# Antibody variants against a helical face of BolA

A lone tyrosine sits on the helix that forms most of this site on BolA, a cell division protein from Gammaproteobacteria. Around it lie two glutamines, a lysine, an arginine and small hydrophobic patches.

Target sequence: MESTQIAALLESAFPDCRISVEGGDGKFMVTAVGDAFDGLNAVKRQQAVYRVLNGHISSGAIHAVTMRLSTPAEQASSSS

Starting antibody Fv: VH: QVQLQESGPGLVKPSETLSLTCTVSGFSDVGVFDHWVRQAPGKGLEWLGVIISPDESIYNTPFTSRLTISVDTSKNQFSLKLSSVTAADTAVYYCARLDYDDEYHWGQGTLVTVSS VL: EIVLTQSPDFQSVTPKEKVTITCRASQSVGDYLHWYQQKPDQSPKLLIKHASELESGIPSRFSGSGSGTDFTLTINSLEAEDAATYYCQQDHSDPLTFGQGTKLEIK

Predicted complex (target, then binder):
């Protein structure tokens, strides 16, 4: 499964988020920024992403996903 | 389905380290979040922490200096170490796995007594 | 830290009557509020997830409602087997917290 296919799935599920996906060979890094994460802890944010990718994880097409999930406000406050 | 089982010593001396392992069977360990919760006799439930990735765990504030939670993905196991225990750490310890469907799967619990 | 306050702490109830247990959160948790039943010497058993979603295998006499800060668990016709302690739990924000529990006994 390719990173562009994963990005397309996530962009469809999170239309108001800025999505970037890197990687291959079943191992991917997902970066997402959007208000969809507002108020949620890290577990709930990651679950939202895993829920979209569940079918590909259970099929074995995705073996590992690393995530950086934030709101626009969090990204702005963490930048120097 | 998913089954969790806690294992470890039921008796630990004060000032020593409490060490428990949770063994998980039933499905893949991808997209899951592994928690430890405890319950002192006659008391309510207290969350200890969660593993959110192989390299990152989040601990409840009172435990940050004493608690380590870790995972061994090759064995589908995760563990708890609580250092410098006292009688106040006597409790039933539960492991729990949160899946991607927002389902918590609980172990049966194991009583750990801290006593000299 | 989000404090969950349950009411009542204890209730003695006649079988077949309606029971209502409330949970109030100190801050909004959206619908990330779950209800558990715990019988003596057993692990917690999930009844309701996401405030109102009945867990598979749980009798339909159990229901949940609410969002934000105010939540209710209802047992519409109490059975003897429902004697237990009930907890609300939030996983919206760290640390995860539980209510203090509500013990139901049968008259």
């Amino acid at each position: 499964m390719e990173s562009t296919q994963i990005a397309a799935l996530l962009e469809s599920a999170f239309p108001d988020c800025r999505i970037s996906v890197e990687g291959g060979d079943g191992k991917f890094m997902v970066t997402a920024v959007g208000d969809a994460f507002d108020g949620l802890n890290a577990v709930k944010r990651q679950q939202a992403v895993y829920r979209v990718l569940n079918g590909h994880i259970s099929s074995g097409a995705i073996h590992a996903v690393t995530m950086r999930l934030s709101t626009p406000a969090e990204q702005a406050s963490s930048s120097s | 389905q998913v089954q969790l089982q806690e294992s470890g010593p039921g008796l630990v001396k004060p000032s020593e380290t409490l060490s428990l392992t949770c063994t998980v069977s039933g499905f893949s360990d991808v997209g899951v979040f592994d928690h430890w919760v405890r319950q002192a006799p006659g008391k309510g439930l207290e969350w200890l922490g969660v593993i959110i990735s192989p390299d990152e765990s989040i601990y409840n504030t009172p435990f940050t200096s004493r608690l380590t939670i870790s995972v061994d993905t090759s064995k589908n196991q995760f563990s708890l170490k609580l250092s410098s225990v006292t009688a106040a750490d006597t409790a039933v310890y539960y492991c729990a796995r949160l899946d991607y469907d927002d389902e918590y799967h609980w172990g049966q619990g194991t009583l750990v007594t801290v006593s000299s | 830290e989000i404090v969950l306050t349950q009411s009542p702490d204890f209730q003695s109830v006649t079988p077949k009557e309606k029971v209502t247990i409330t949970c109030r959160a100190s801050q909004s948790v959206g619908d990330y509020l779950h209800w558990y039943q715990q019988k003596p010497d057993q692990s917690p058993k999930l009844l309701i997830k996401h405030a109102s979603e009945l867990e598979s295998g749980i009798p339909s006499r159990f229901s949940g409602s609410g969002s934000g800060t105010d939540f209710t668990l209802t047992i519409n016709s109490l059975e003897a087997e429902d004697a237990a302690t009930y907890y609300c739990q939030q996983d919206h924000s760290d640390p995860l917290t539980f209510g203090q529990g509500t013990k139901l006994e049968i008259k």

All structures and shifts in binding described here were computed, and none was checked by experiment. Binder residues carry H: or L: for the heavy or light chain, while target residues have no prefix. Numbering is sequential along each chain. Every round began from the template, meaning the best design so far.

## The heavy-chain loops along the helix

Round 1, I to L at position H:52, ranked about level with the start. In CDR-H2, isoleucine had only grazed A42, V43 and Q46, whereas leucine settled against A42 and V43. The closer fit brought no clear benefit and was not kept.

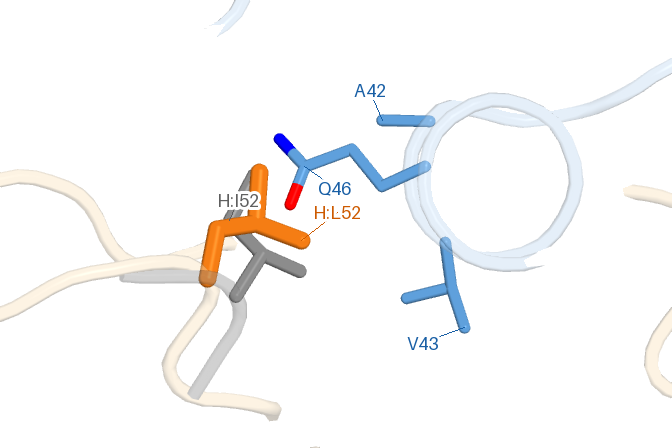
I to L at H:52 near A42, V43 and Q46, with the old side chain gray, the new one orange and target residues blue. In every panel, a dashed line is a polar contact in that particular model; the text goes by what most predictions agree on, which may be fewer bonds.

Round 2, D to T at position H:102, came out far behind in the prediction. This CDR-H3 aspartate had formed salt bridges with K44 and R51 and a hydrogen bond to Q47. The variant could not be placed reliably on the target, probably because neutral threonine could not complement those positive charges.

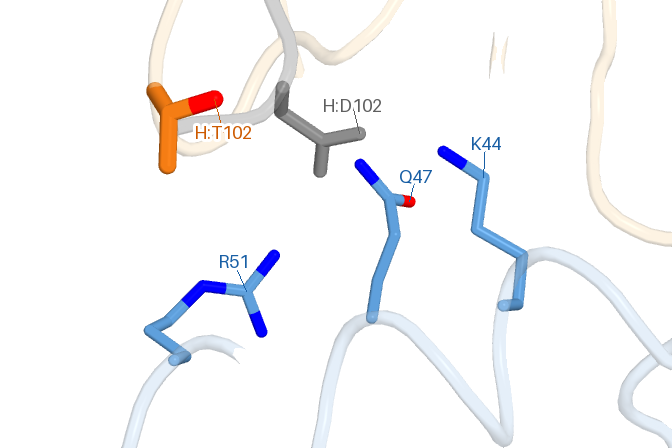
D to T at H:102, overlaid on the template's pose beside K44, Q47 and R51.

In round 3, D to T at position H:99 ranked better and became the template. Both residues hydrogen-bonded to Q47 through their backbone, so the contacts did not explain the gain. Threonine may have supported the shape of CDR-H3.

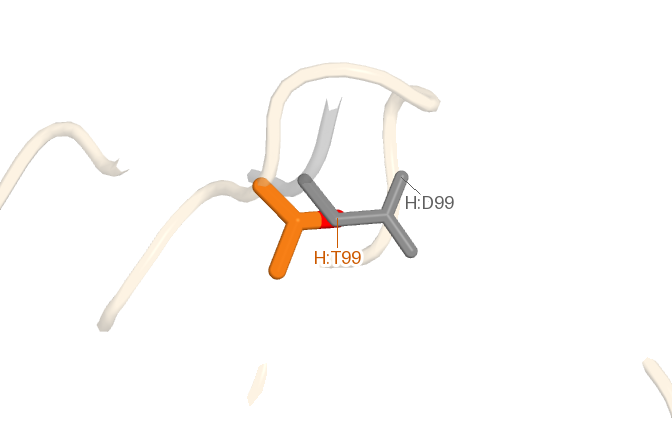
D to T at H:99 in close-up.

## CDR-L3 and CDR-H3, from N41 to N54

With D to Y at position L:94, round 4 was predicted to bind far more weakly. The CDR-L3 aspartate had rested against N41 and hydrogen-bonded to it. No dependable complex emerged with tyrosine, whose ring may have been too bulky for this polar contact.

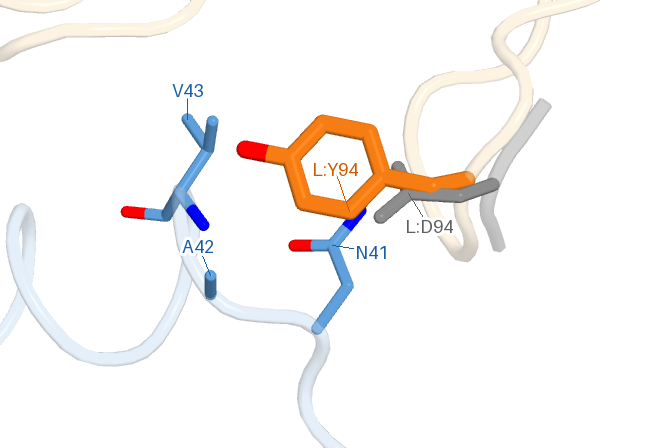
D to Y at L:94, overlaid on the template's pose beside N41, A42 and V43.

Round 5, Y to F at position H:100, left the ranking essentially unchanged. Tyrosine had lain against Y50, R51 and N54, with a backbone hydrogen bond to R51, while phenylalanine retained only the N54 packing. The hydroxyl seemed dispensable here, though the template kept tyrosine.

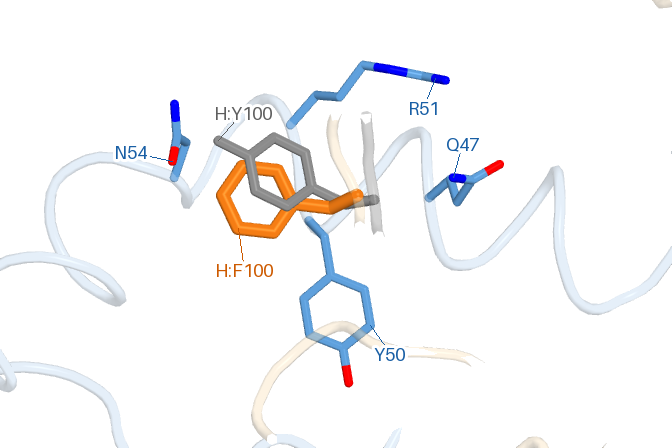
Y to F at H:100 among Q47, Y50, R51 and N54.

Round 6 combined V to A at position H:30, G to D at H:31, D to Y at H:102 and Y to R at L:32, and ranked far worse. In the template, H:V30 touched I57, H:G31 skimmed Y50, H:D102 paired with K44 and R51, and L:Y32 leaned on K44. The variant's placement was uncertain. Removing an acid and adding arginine near K44 plausibly hurt, but no mutation was isolated.

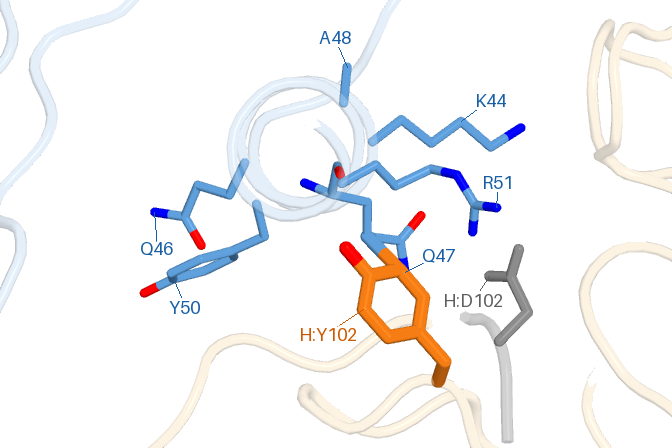
D to Y at H:102 near K44, Q47 and R51.

T to A at position H:99 put round 7 far behind in the prediction. Threonine's backbone had bonded to Q47, and alanine could in principle have done likewise, yet it gave no convincing complex. That again suggested a role for threonine in shaping the loop.

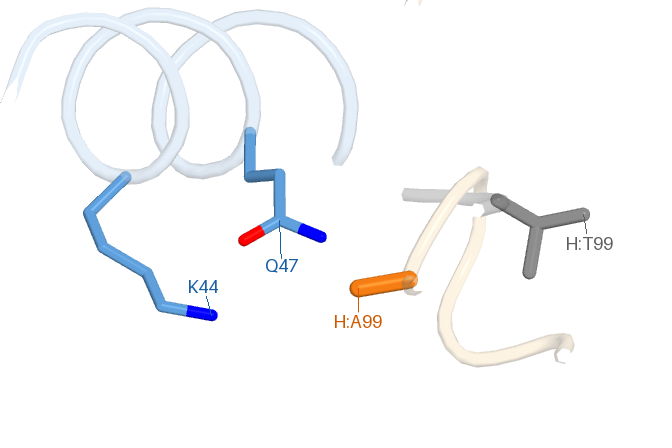
T to A at H:99, overlaid on the template's pose beside K44 and Q47.

## CDR-H1 and its neighbours across the site

Round 8, F to D at position H:33, ranked far worse. The CDR-H1 ring had spanned V43, Q46, Q47 and Y50, and no trustworthy binding mode was found with aspartate. A short, charged group presumably covered little of that surface and was costly to bury.

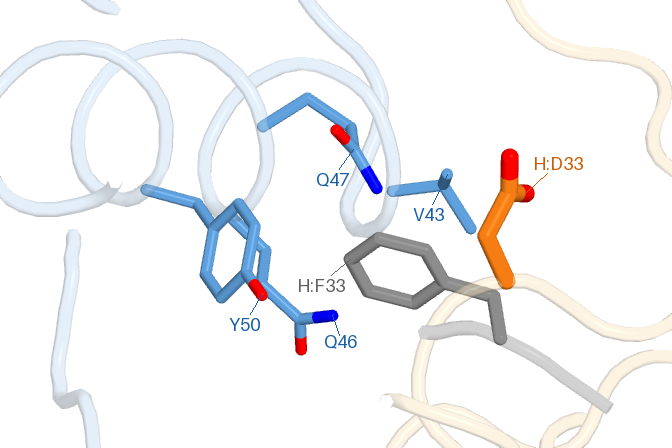
F to D at H:33 facing V43, Q46, Q47 and Y50.

In round 9, V to T at position H:30 made no appreciable difference to the prediction. These similarly shaped residues both lay against I57, suggesting that this edge tolerated a hydroxyl. Valine stayed.

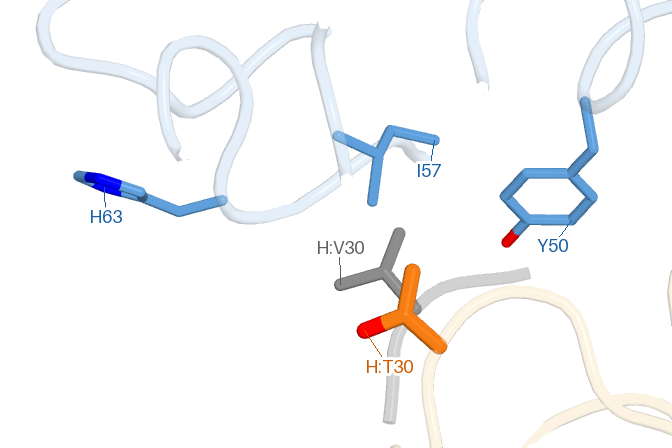
V to T at H:30 near Y50, I57 and H63.

Round 10 brought together V to G at position H:30, L to I at H:98, D to N at L:91 and D to T at L:94, and was predicted to bind much more weakly. The original residues had contacted I57, Q47, K44 and N41, respectively, and the variant found no clear seat. Losing the salt bridge from L:D91 to K44 was one plausible cause among several.

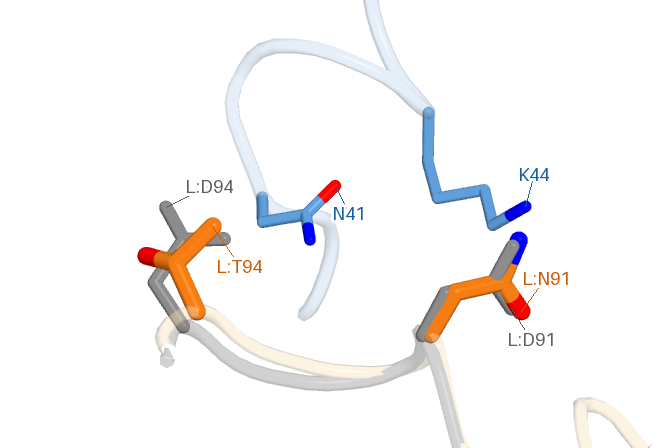
D to N at L:91 and D to T at L:94, overlaid on the template's pose beside N41 and K44.

F to T at position H:33 ranked worse in round 11. Threonine still reached V43 but gave up Q46, Q47 and Y50. Meanwhile, H:Y100 picked up I57 and S58 and lost its backbone bond to R51. As with aspartate, a small side chain seemed unable to replace the ring.

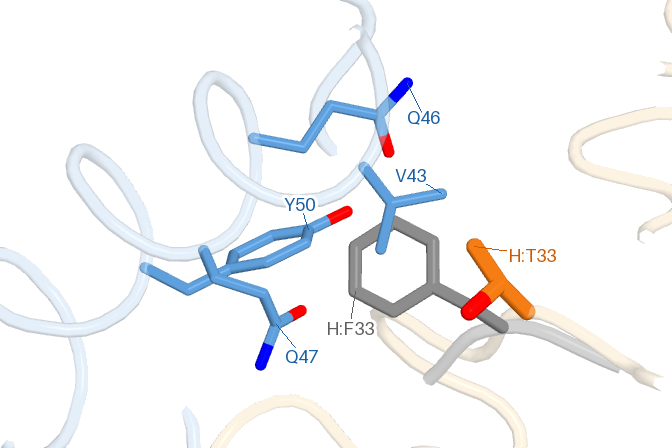
F to T at H:33 facing V43, Q46, Q47 and Y50.

Round 12, with F to L at position H:33, L to I at H:98, Y to N at H:100 and S to R at L:93, came out far behind in the prediction. The three heavy-chain residues had lined the helix, while L:S93 had only brushed N41. The new complex was too uncertain to interpret. Removing both rings may have mattered, though the effects could not be separated.

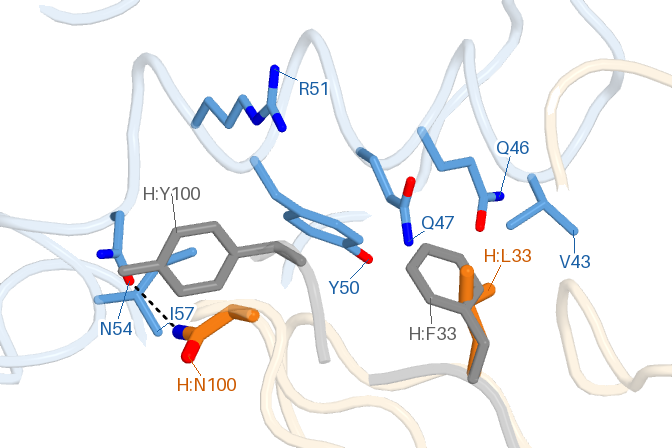
F to L at H:33 and Y to N at H:100 beside V43, Q47, Y50 and N54.

## The V43 patch and the surface around Y50

Round 13 repeated I to L at position H:52, now alongside H:T99, and again ranked about the same. Leucine once more turned glancing contacts into packing against A42 and V43, and the template was unchanged.

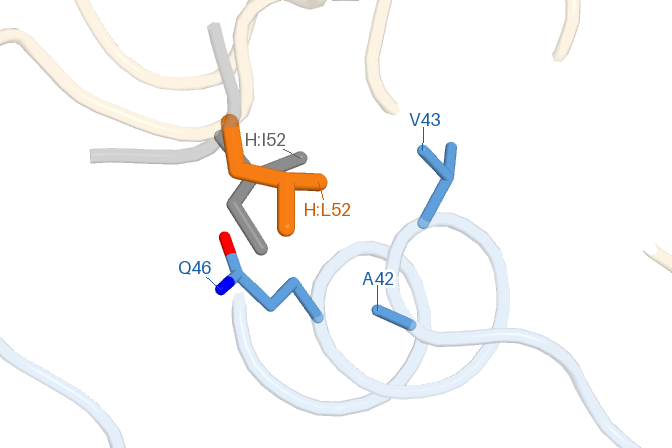
I to L at H:52 near A42, V43 and Q46.

Round 14, Y to L at position H:100, was predicted to bind more tightly and became the template. Leucine retained Y50, N54 and the backbone bond to R51, while trading packing against R51 for Q47. A branched aliphatic side chain apparently fitted this stretch well, so a ring was not required.

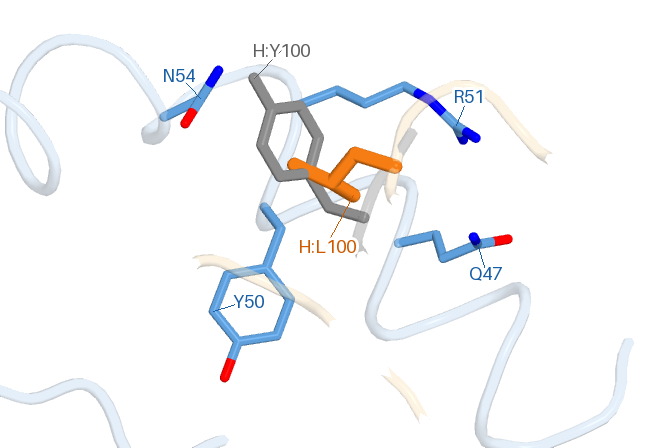
Y to L at H:100 among Q47, Y50, R51 and N54.

Round 15 joined I to L at position H:52, L to Y at H:100, D to L at H:101 and Y to D at L:32, and came out ahead in the prediction. All four were carried forward. H:L52 nestled against A42, V43 and Q46. The restored H:Y100 kept leucine's contacts, added packing against R51 and I57, and hydrogen-bonded to N54. H:L101 grazed R51 and N54, where aspartate had made no steady contact.

In CDR-L1, L:D32 gave up tyrosine's contact with L40 but formed a salt bridge to K44, while H:D102 lost its own bridge to that lysine. Elsewhere, H:V30 reached the target's H63 and H:E56 hydrogen-bonded to Q46, whereas L:D91 lost its packing against K44 and L:H92 its bond to the G39 backbone. The gain could be credited only to the combination.

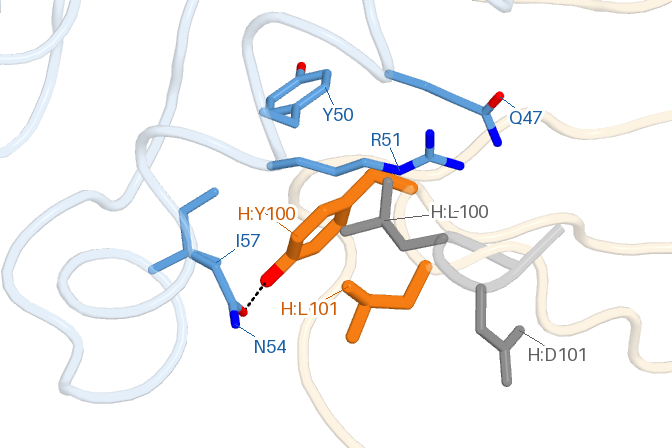
L to Y at H:100 and D to L at H:101 beside Q47, Y50, R51, N54 and I57.

In round 16, G to L at position H:31 ranked far worse. Leucine pressed against Y50, which glycine had hardly reached, but H:F33 lost Y50 and H:Y100 lost Q47 and I57. The added bulk probably disturbed more valuable packing.

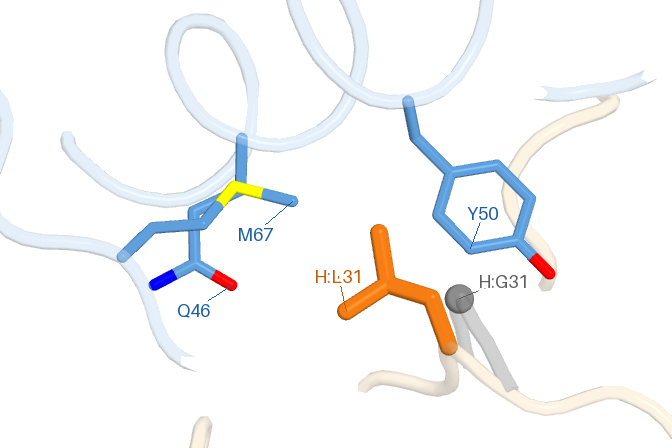
G to L at H:31 near Q46, Y50 and M67.

Round 17, Y to T at position H:100, was predicted to bind more weakly. Tyrosine had stretched from Q47 to I57, whereas threonine, seemingly too short, held no lasting contact. The bonds from H:T99 to Q47 and H:E56 to Q46 also disappeared, as did the contact between H:V30 and the target's H63.

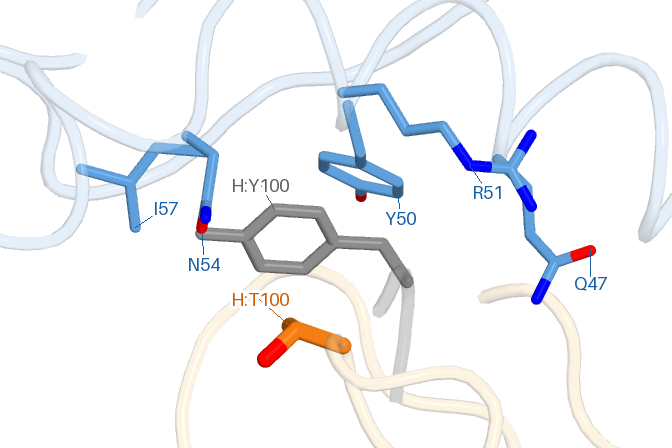
Y to T at H:100 among Q47, Y50, R51, N54 and I57.

## The whole interface

The round 15 design was the best overall and ranked far better than the start. It differed by I to L at position H:52, D to T at H:99, D to L at H:101 and Y to D at L:32.

Final sequence: VH: QVQLQESGPGLVKPSETLSLTCTVSGFSDVGVFDHWVRQAPGKGLEWLGVILSPDESIYNTPFTSRLTISVDTSKNQFSLKLSSVTAADTAVYYCARLTYLDEYHWGQGTLVTVSS VL: EIVLTQSPDFQSVTPKEKVTITCRASQSVGDDLHWYQQKPDQSPKLLIKHASELESGIPSRFSGSGSGTDFTLTINSLEAEDAATYYCQQDHSDPLTFGQGTKLEIK

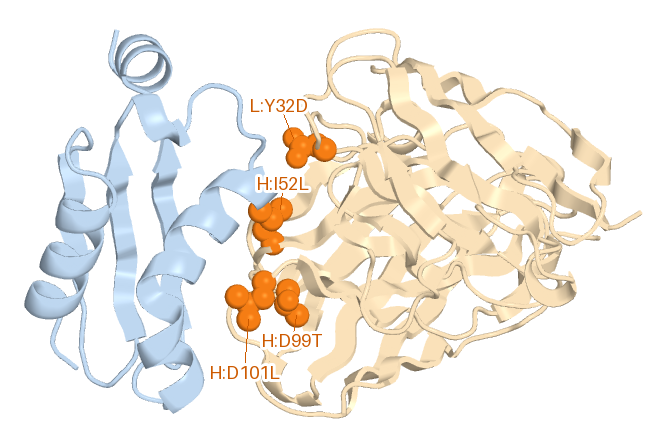
The final complex, with the target pale blue, the binder pale orange and side chains that differ from the start as orange spheres.

The predictions favored broad packing along the helix: phenylalanine at H:33 across V43 to Y50, and a sizeable hydrophobic or aromatic residue at H:100 near N54. They preferred threonine at H:99 to aspartate or alanine, although only its backbone bonded to Q47. Around that core, the best design placed aspartates at H:102 for R51 and Q47, at L:32 and L:91 for K44, and at L:94 for N41.

Conservative swaps at H:30 and H:52 were tolerated. The changes to avoid, as predicted, were small polar residues at H:33 or H:100, bulk at H:31 or L:94, and loss of the negative charge at H:102.